# Fitting a nanobody to a response regulator receiver domain

The nanobody covers a helix, a neighboring strand and nearby loops on its target, a response regulator receiver domain-containing protein. This surface mixes acidic side chains with hydrophobic patches and exposed backbone.

Target sequence: MYYSCAIVDDEQHAIDVLLDYIEDTHFLRLADAFDNPVDALKTISAGDQIDFLFLDIDMDGMKGTELSQHLRSKARFVIYASSHLENEVRRIDSNFECYLGKPISMKRFTGTIDKLLRLNNLPMNN

Starting nanobody: QVQLVETGGGLVQPGGSLRLSCTASGFTSPYASSTWYRQAPGKQRELVAVIYNYRGKTNYTDSVRGRFTISRDNTKNMVYLQMNSLKPEDTAVYYCNVSLGSSWGQGTQVTVSS

Numbering runs sequentially along each chain and follows no antibody scheme. All structures and binding effects described here are computed, not measured.

At the start, the binder's CDR1 reaches from target Gln12 to the strand around Asp32. CDR2 faces the helix near target Asp20 and Glu23, and CDR3 lies near target Ile50. Each variant is made from the best design so far, the incumbent, and compared with it.

## 1. Y54R

For Y54R, predicted binding is on a par with the incumbent. Binder Tyr54, in CDR2, rests against target Leu19. Arginine keeps that contact and adds salt bridges to target Asp16 and Asp20, but binder Ser29 and Ser33 lose hydrogen bonds to the target strand. The gains and losses may cancel, and the edit is not kept.

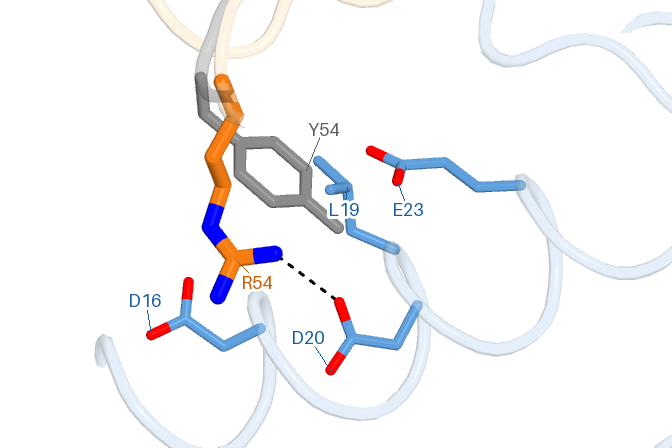
Y54R beside target Asp16, Leu19, Asp20 and Glu23, with the old side chain gray, the new one orange and target residues blue. Dashes in these pictures mark polar contacts in a single prediction; only those that persist from model to model count as bonds in the text.

## 2. R55H

What R55H does to predicted binding is essentially nothing. Binder Arg55 forms salt bridges with target Asp20 and Glu23, whereas histidine lies against Glu23 and hydrogen-bonds to it. Nearby, binder Lys57 loses its hold on target Glu23 and Asp24. The contacts do not explain why these losses cost so little. Arg55 stays.

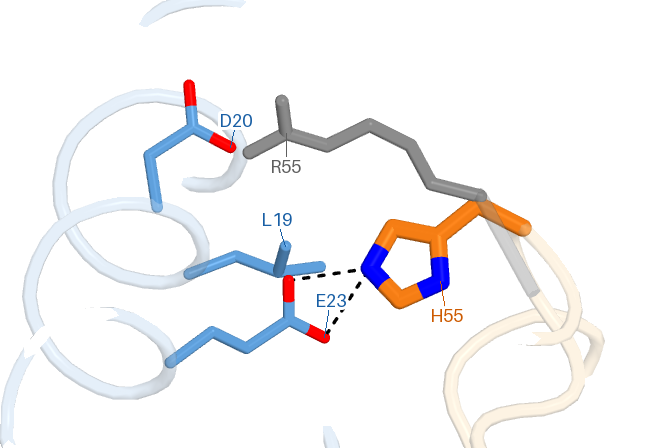
R55H beside target Leu19, Asp20 and Glu23.

## 3. S33E/K57R

After S33E/K57R, binding is predicted to fall sharply. In the incumbent, binder Ser33 hydrogen-bonds to the target backbone at Leu30 and Ala31, while binder Lys57 engages target Glu23 and Asp24. The variant cannot be placed reliably. A larger, charged glutamate may fit poorly against the strand, but neither edit is tested alone, and both are dropped.

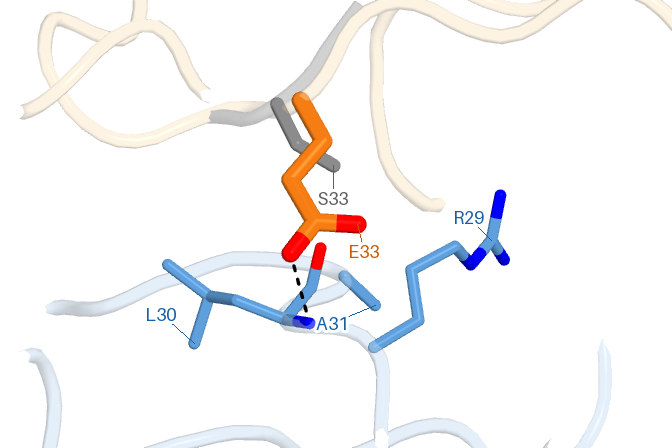
S33E beside target Arg29, Leu30 and Ala31.

## 4. K57E

Set against the incumbent, K57E is predicted to underperform. Binder Lys57 forms a salt bridge with target Asp24 and a hydrogen bond to the backbone of Glu23. Glutamate gives up both and brings its negative charge close to that of Glu23. Repulsion from the acidic helix is a likely cause, and Lys57 stays.

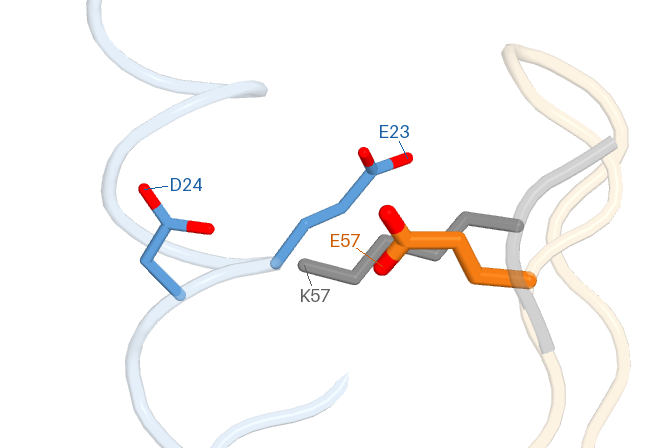
K57E beside target Glu23 and Asp24.

## 5. Y54K/L100H

When Y54K/L100H is examined, the result is a loss in predicted binding. The edits replace binder Tyr54, which touches target Leu19, and binder Leu100, which nestles among target Ala31, Asp32, Phe34 and Ile50. No dependable arrangement emerges for the variant. More polar side chains may suit these largely hydrophobic contacts poorly, although the two effects cannot be separated. Neither edit is kept.

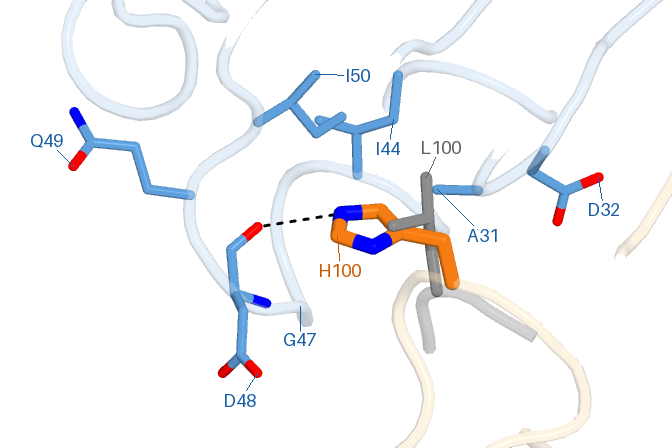
L100H with target residues including Ala31, Asp32, Ile44 and Ile50.

## 6. P30K

The effect of P30K on predicted binding is to improve it. Binder Pro30, in CDR1, has no consistent contact with the target, and lysine only grazes target Gln12, too little to explain the gain. Positive charge near an acidic surface may help, as may release of the backbone constraint that proline imposes. This variant becomes the incumbent.

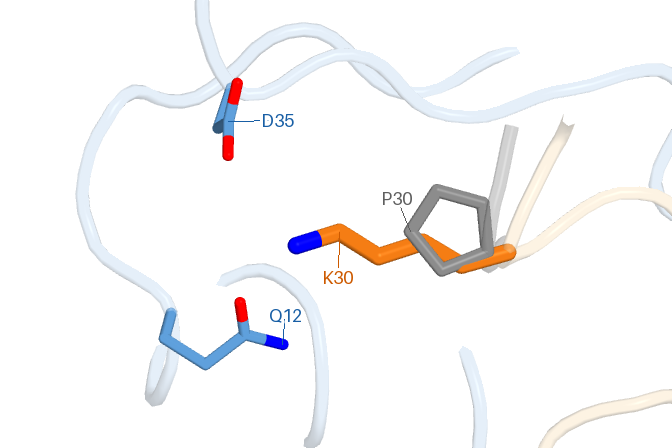
P30K beside target Gln12 and Asp35.

## 7. Y52R

Modelled binding after Y52R is greatly reduced. In the incumbent, binder Tyr52 lies against target Ile22 and Glu23 and hydrogen-bonds to the backbone of Leu28, spanning helix and strand. With arginine, the binder's position becomes uncertain. The ring's shape and packing probably matter more here than a charge complementary to the helix. Tyr52 is retained.

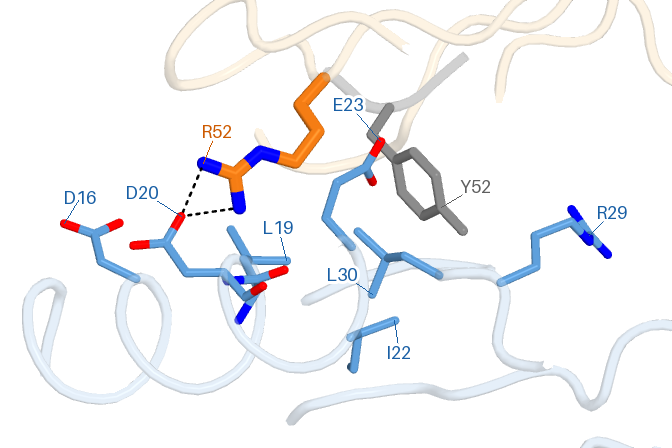
Y52R with target residues including Leu19, Ile22, Glu23 and Leu30.

## 8. Y31N

Y31N stands far below the incumbent in predicted binding. Binder Tyr31 covers a hydrophobic patch formed by target Ile15, Leu19 and Ala33, and hydrogen-bonds to Gln12. The asparagine variant yields no trustworthy model of the complex. Its short, polar side chain presumably cannot cover the patch as a ring does, and the edit is discarded.

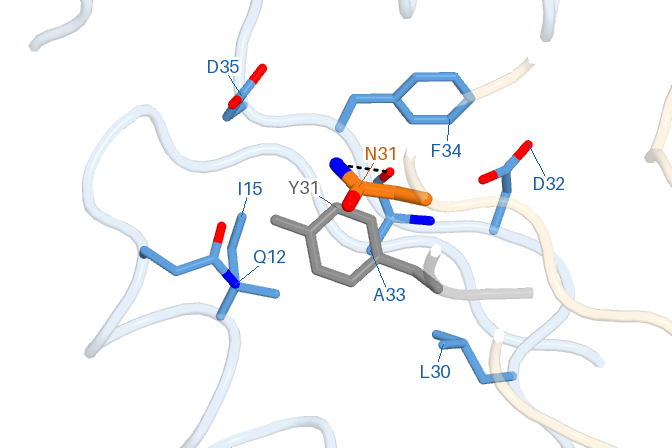
Y31N with target residues including Gln12, Ile15 and Ala33.

## 9. S33G/G101K

For S33G/G101K, the computed result is parity with the incumbent. Glycine gives up binder Ser33's hydrogen bonds to target Leu30. In CDR3, binder Gly101 skims target Thr43, while its lysine replacement skims Asp48.

Other contacts shift: binder Lys30 and Tyr52 gain hydrogen bonds to target Gln12 and the Leu30 backbone, respectively, while binder Trp104 loses its bond to target Asp48. These exchanges may balance out. Neither edit is carried forward.

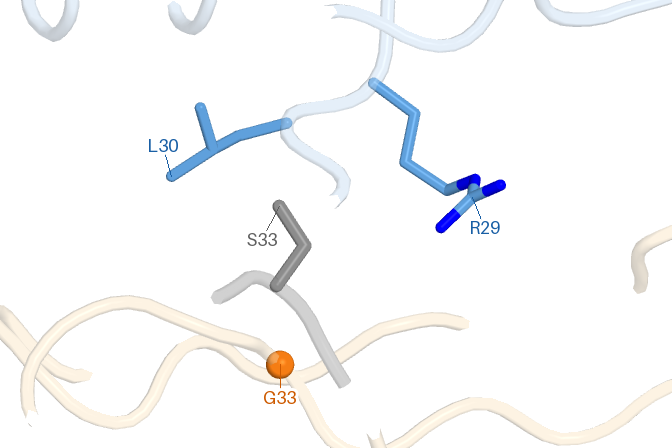
S33G beside target Arg29 and Leu30.

## 10. L100R

What L100R does to predicted binding is reduce it severely. Binder Leu100 sits among target Ala31, Asp32, Ile44 and Ile50, and with arginine there the complex cannot be modelled with confidence. A long, charged side chain is probably costly to bury in this mostly hydrophobic site, a reading also consistent with Y54K/L100H. Leu100 stays.

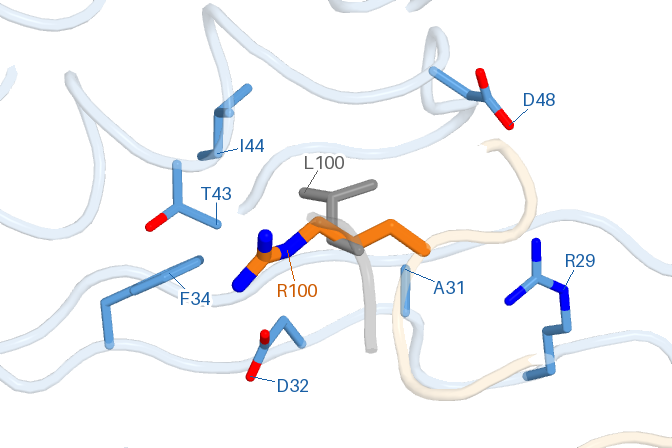
L100R laid onto the earlier design's pose, with target residues including Ala31, Asp32, Phe34 and Ile44.

## 11. S29I

After S29I, expected binding is about the same. Binder Ser29 hydrogen-bonds to target Asp32. Isoleucine has no hydroxyl and makes no lasting target contact, and the binder settles in a different pose. The serine's bond appears dispensable, although the change of pose complicates that inference. The incumbent stands.

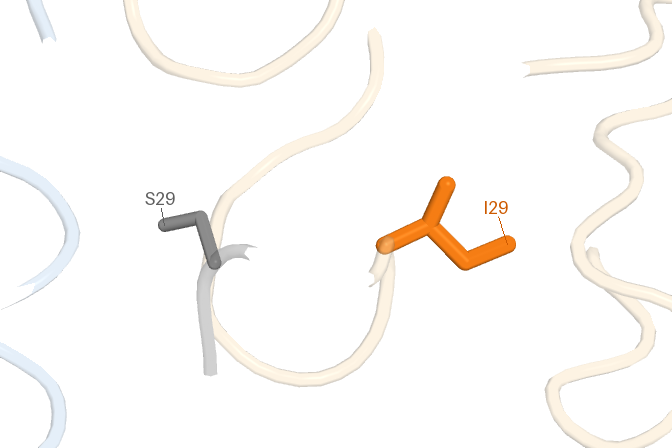
S29I with the old binder laid onto the new pose and no target residue near enough to draw.

## 12. K30Y/Y54F

Against the incumbent, K30Y/Y54F is predicted to fall short. Binder Lys30's light touch on target Gln12 disappears with tyrosine. Binder Tyr54 lies along target Asp16, Leu19 and Asp20 and bonds through its backbone to Glu23, whereas phenylalanine merely brushes Asp16. Binder Tyr52 does gain a hydrogen bond to the backbone of target Leu30. The lost charge, the thinner helix contact or both could be responsible, and both edits are dropped.

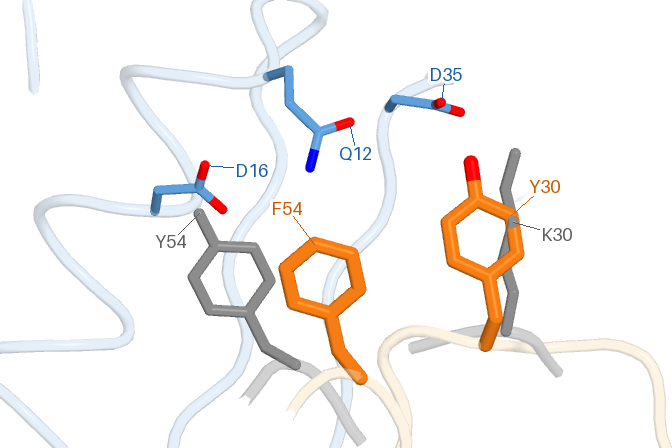
K30Y/Y54F with the old binder laid onto the new pose, beside target Gln12, Asp16 and Asp35.

## 13. A32G

When A32G is examined, the result is a large gain in predicted binding. Binder Ala32 presses against target Asp32, whereas glycine hydrogen-bonds to it through the backbone. Next door, binder Ser33 gains packing and a hydrogen bond at target Ala31, and binder Lys30 bonds to target Gln12.

Removing the methyl group may let CDR1 fit more closely against the strand. That apparently outweighs the contacts that binder framework residues Tyr37, Leu47 and Trp104 lose with target Arg29, Tyr2 and Asp48. The incumbent now carries P30K/A32G.

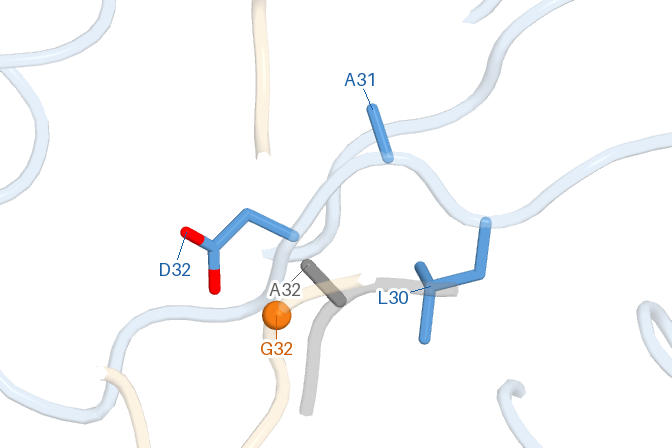
A32G beside target Leu30, Ala31 and Asp32.

## 14. Y31F/G101N

The effect of Y31F/G101N is to improve predicted binding. In this incumbent, binder Tyr31 contacts target Ile15, Leu19 and Ala33 without a hydrogen bond, so its hydroxyl may be expendable. Phenylalanine keeps a ring there, against target Gln12, Ile15 and Ala33.

In CDR3, binder Asn101 only brushes target Asp48, much as glycine does, but binder Ser102 now leans against that aspartate. Neither edit can be credited alone, and both pass into the incumbent.

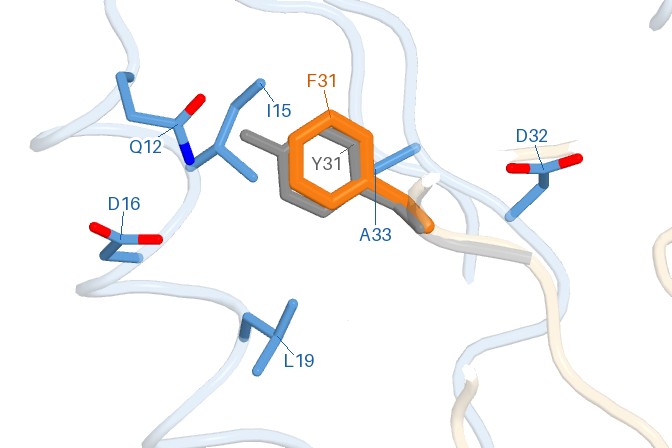
Y31F with target residues including Gln12, Ile15, Leu19 and Ala33.

## 15. R55S

Computed binding after R55S is much weaker. The edit removes the charge that binder Arg55 pairs with target Asp20 and Glu23, and no reliable binding geometry emerges. Since histidine is tolerated here in the starting design, salt bridges may not be the whole explanation: serine may simply be too short to reach the helix. Arg55 stays.

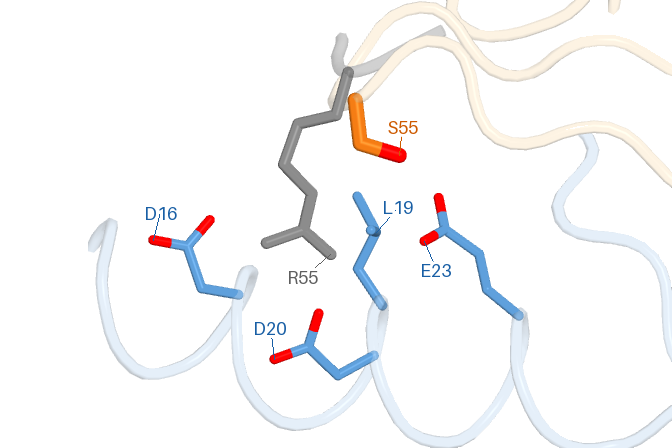
R55S laid onto the earlier design's pose, beside target Asp16, Leu19, Asp20 and Glu23.

## 16. G32W

G32W trails the incumbent by a wide margin in predicted binding. Binder Gly32 hydrogen-bonds through its backbone to target Asp32, while the tryptophan variant has no convincing placement. Its bulky rings probably crowd the strand, in keeping with glycine's advantage over alanine. Gly32 is retained.

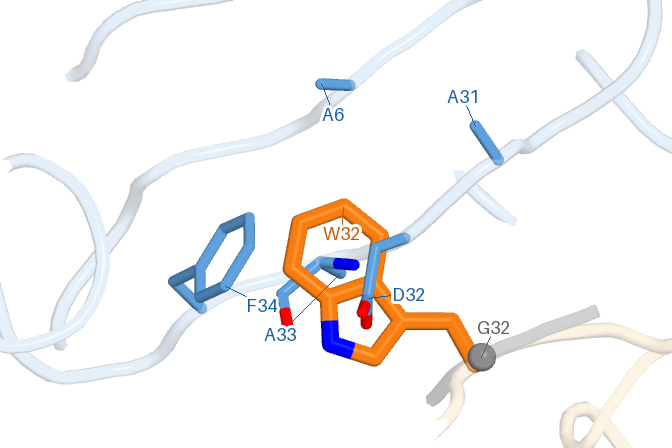
G32W laid onto the earlier design's pose, with target residues including Ala31, Asp32, Ala33 and Phe34.

## The resulting design

The best design overall carries P30K/Y31F/A32G/G101N. It is predicted to bind far better than the starting nanobody, and its interface is modelled with confidence.

Final sequence: QVQLVETGGGLVQPGGSLRLSCTASGFTSKFGSSTWYRQAPGKQRELVAVIYNYRGKTNYTDSVRGRFTISRDNTKNMVYLQMNSLKPEDTAVYYCNVSLNSSWGQGTQVTVSS

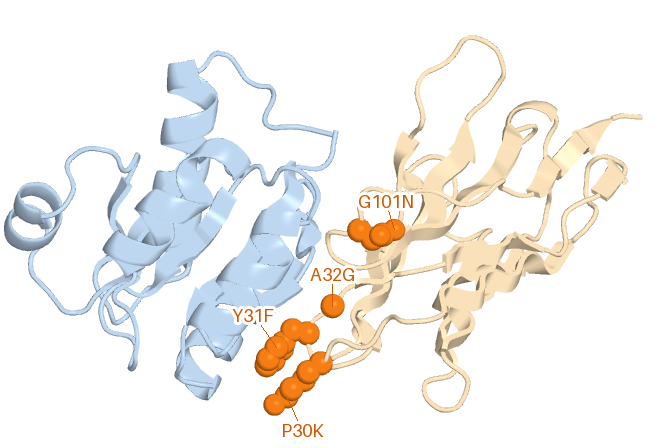
The whole final complex, with the target pale blue, the binder pale orange and side chains that differ from the start as orange spheres.

## What this target wants from a binder

The predictions favor a CDR1 that fits closely against the target strand. Glycine at binder position 32 gives the largest gain, and lysine is preferred to proline at 30. An aromatic ring at 31 covers target Ile15 and Ala33. Serine at binder position 33 bonds to the strand's backbone, although glycine is tolerated alongside G101K.

Along the acidic helix, they favor binder Tyr52 for packing, arginine or histidine at 55 to reach target Glu23, and lysine at 57 to pair with target Asp24. Binder position 54 accepts tyrosine or arginine. In CDR3, leucine at 100 suits the hydrophobic site around target Ile44 and Ile50.

The binder changes they disfavor are bulk at 32, short polar side chains at 31 or 55, and negative charge at 57 and possibly 33. Arginine at 52 or 100 also fares badly, which suggests that even on this acidic surface, positive charge cannot stand in for well-fitted packing.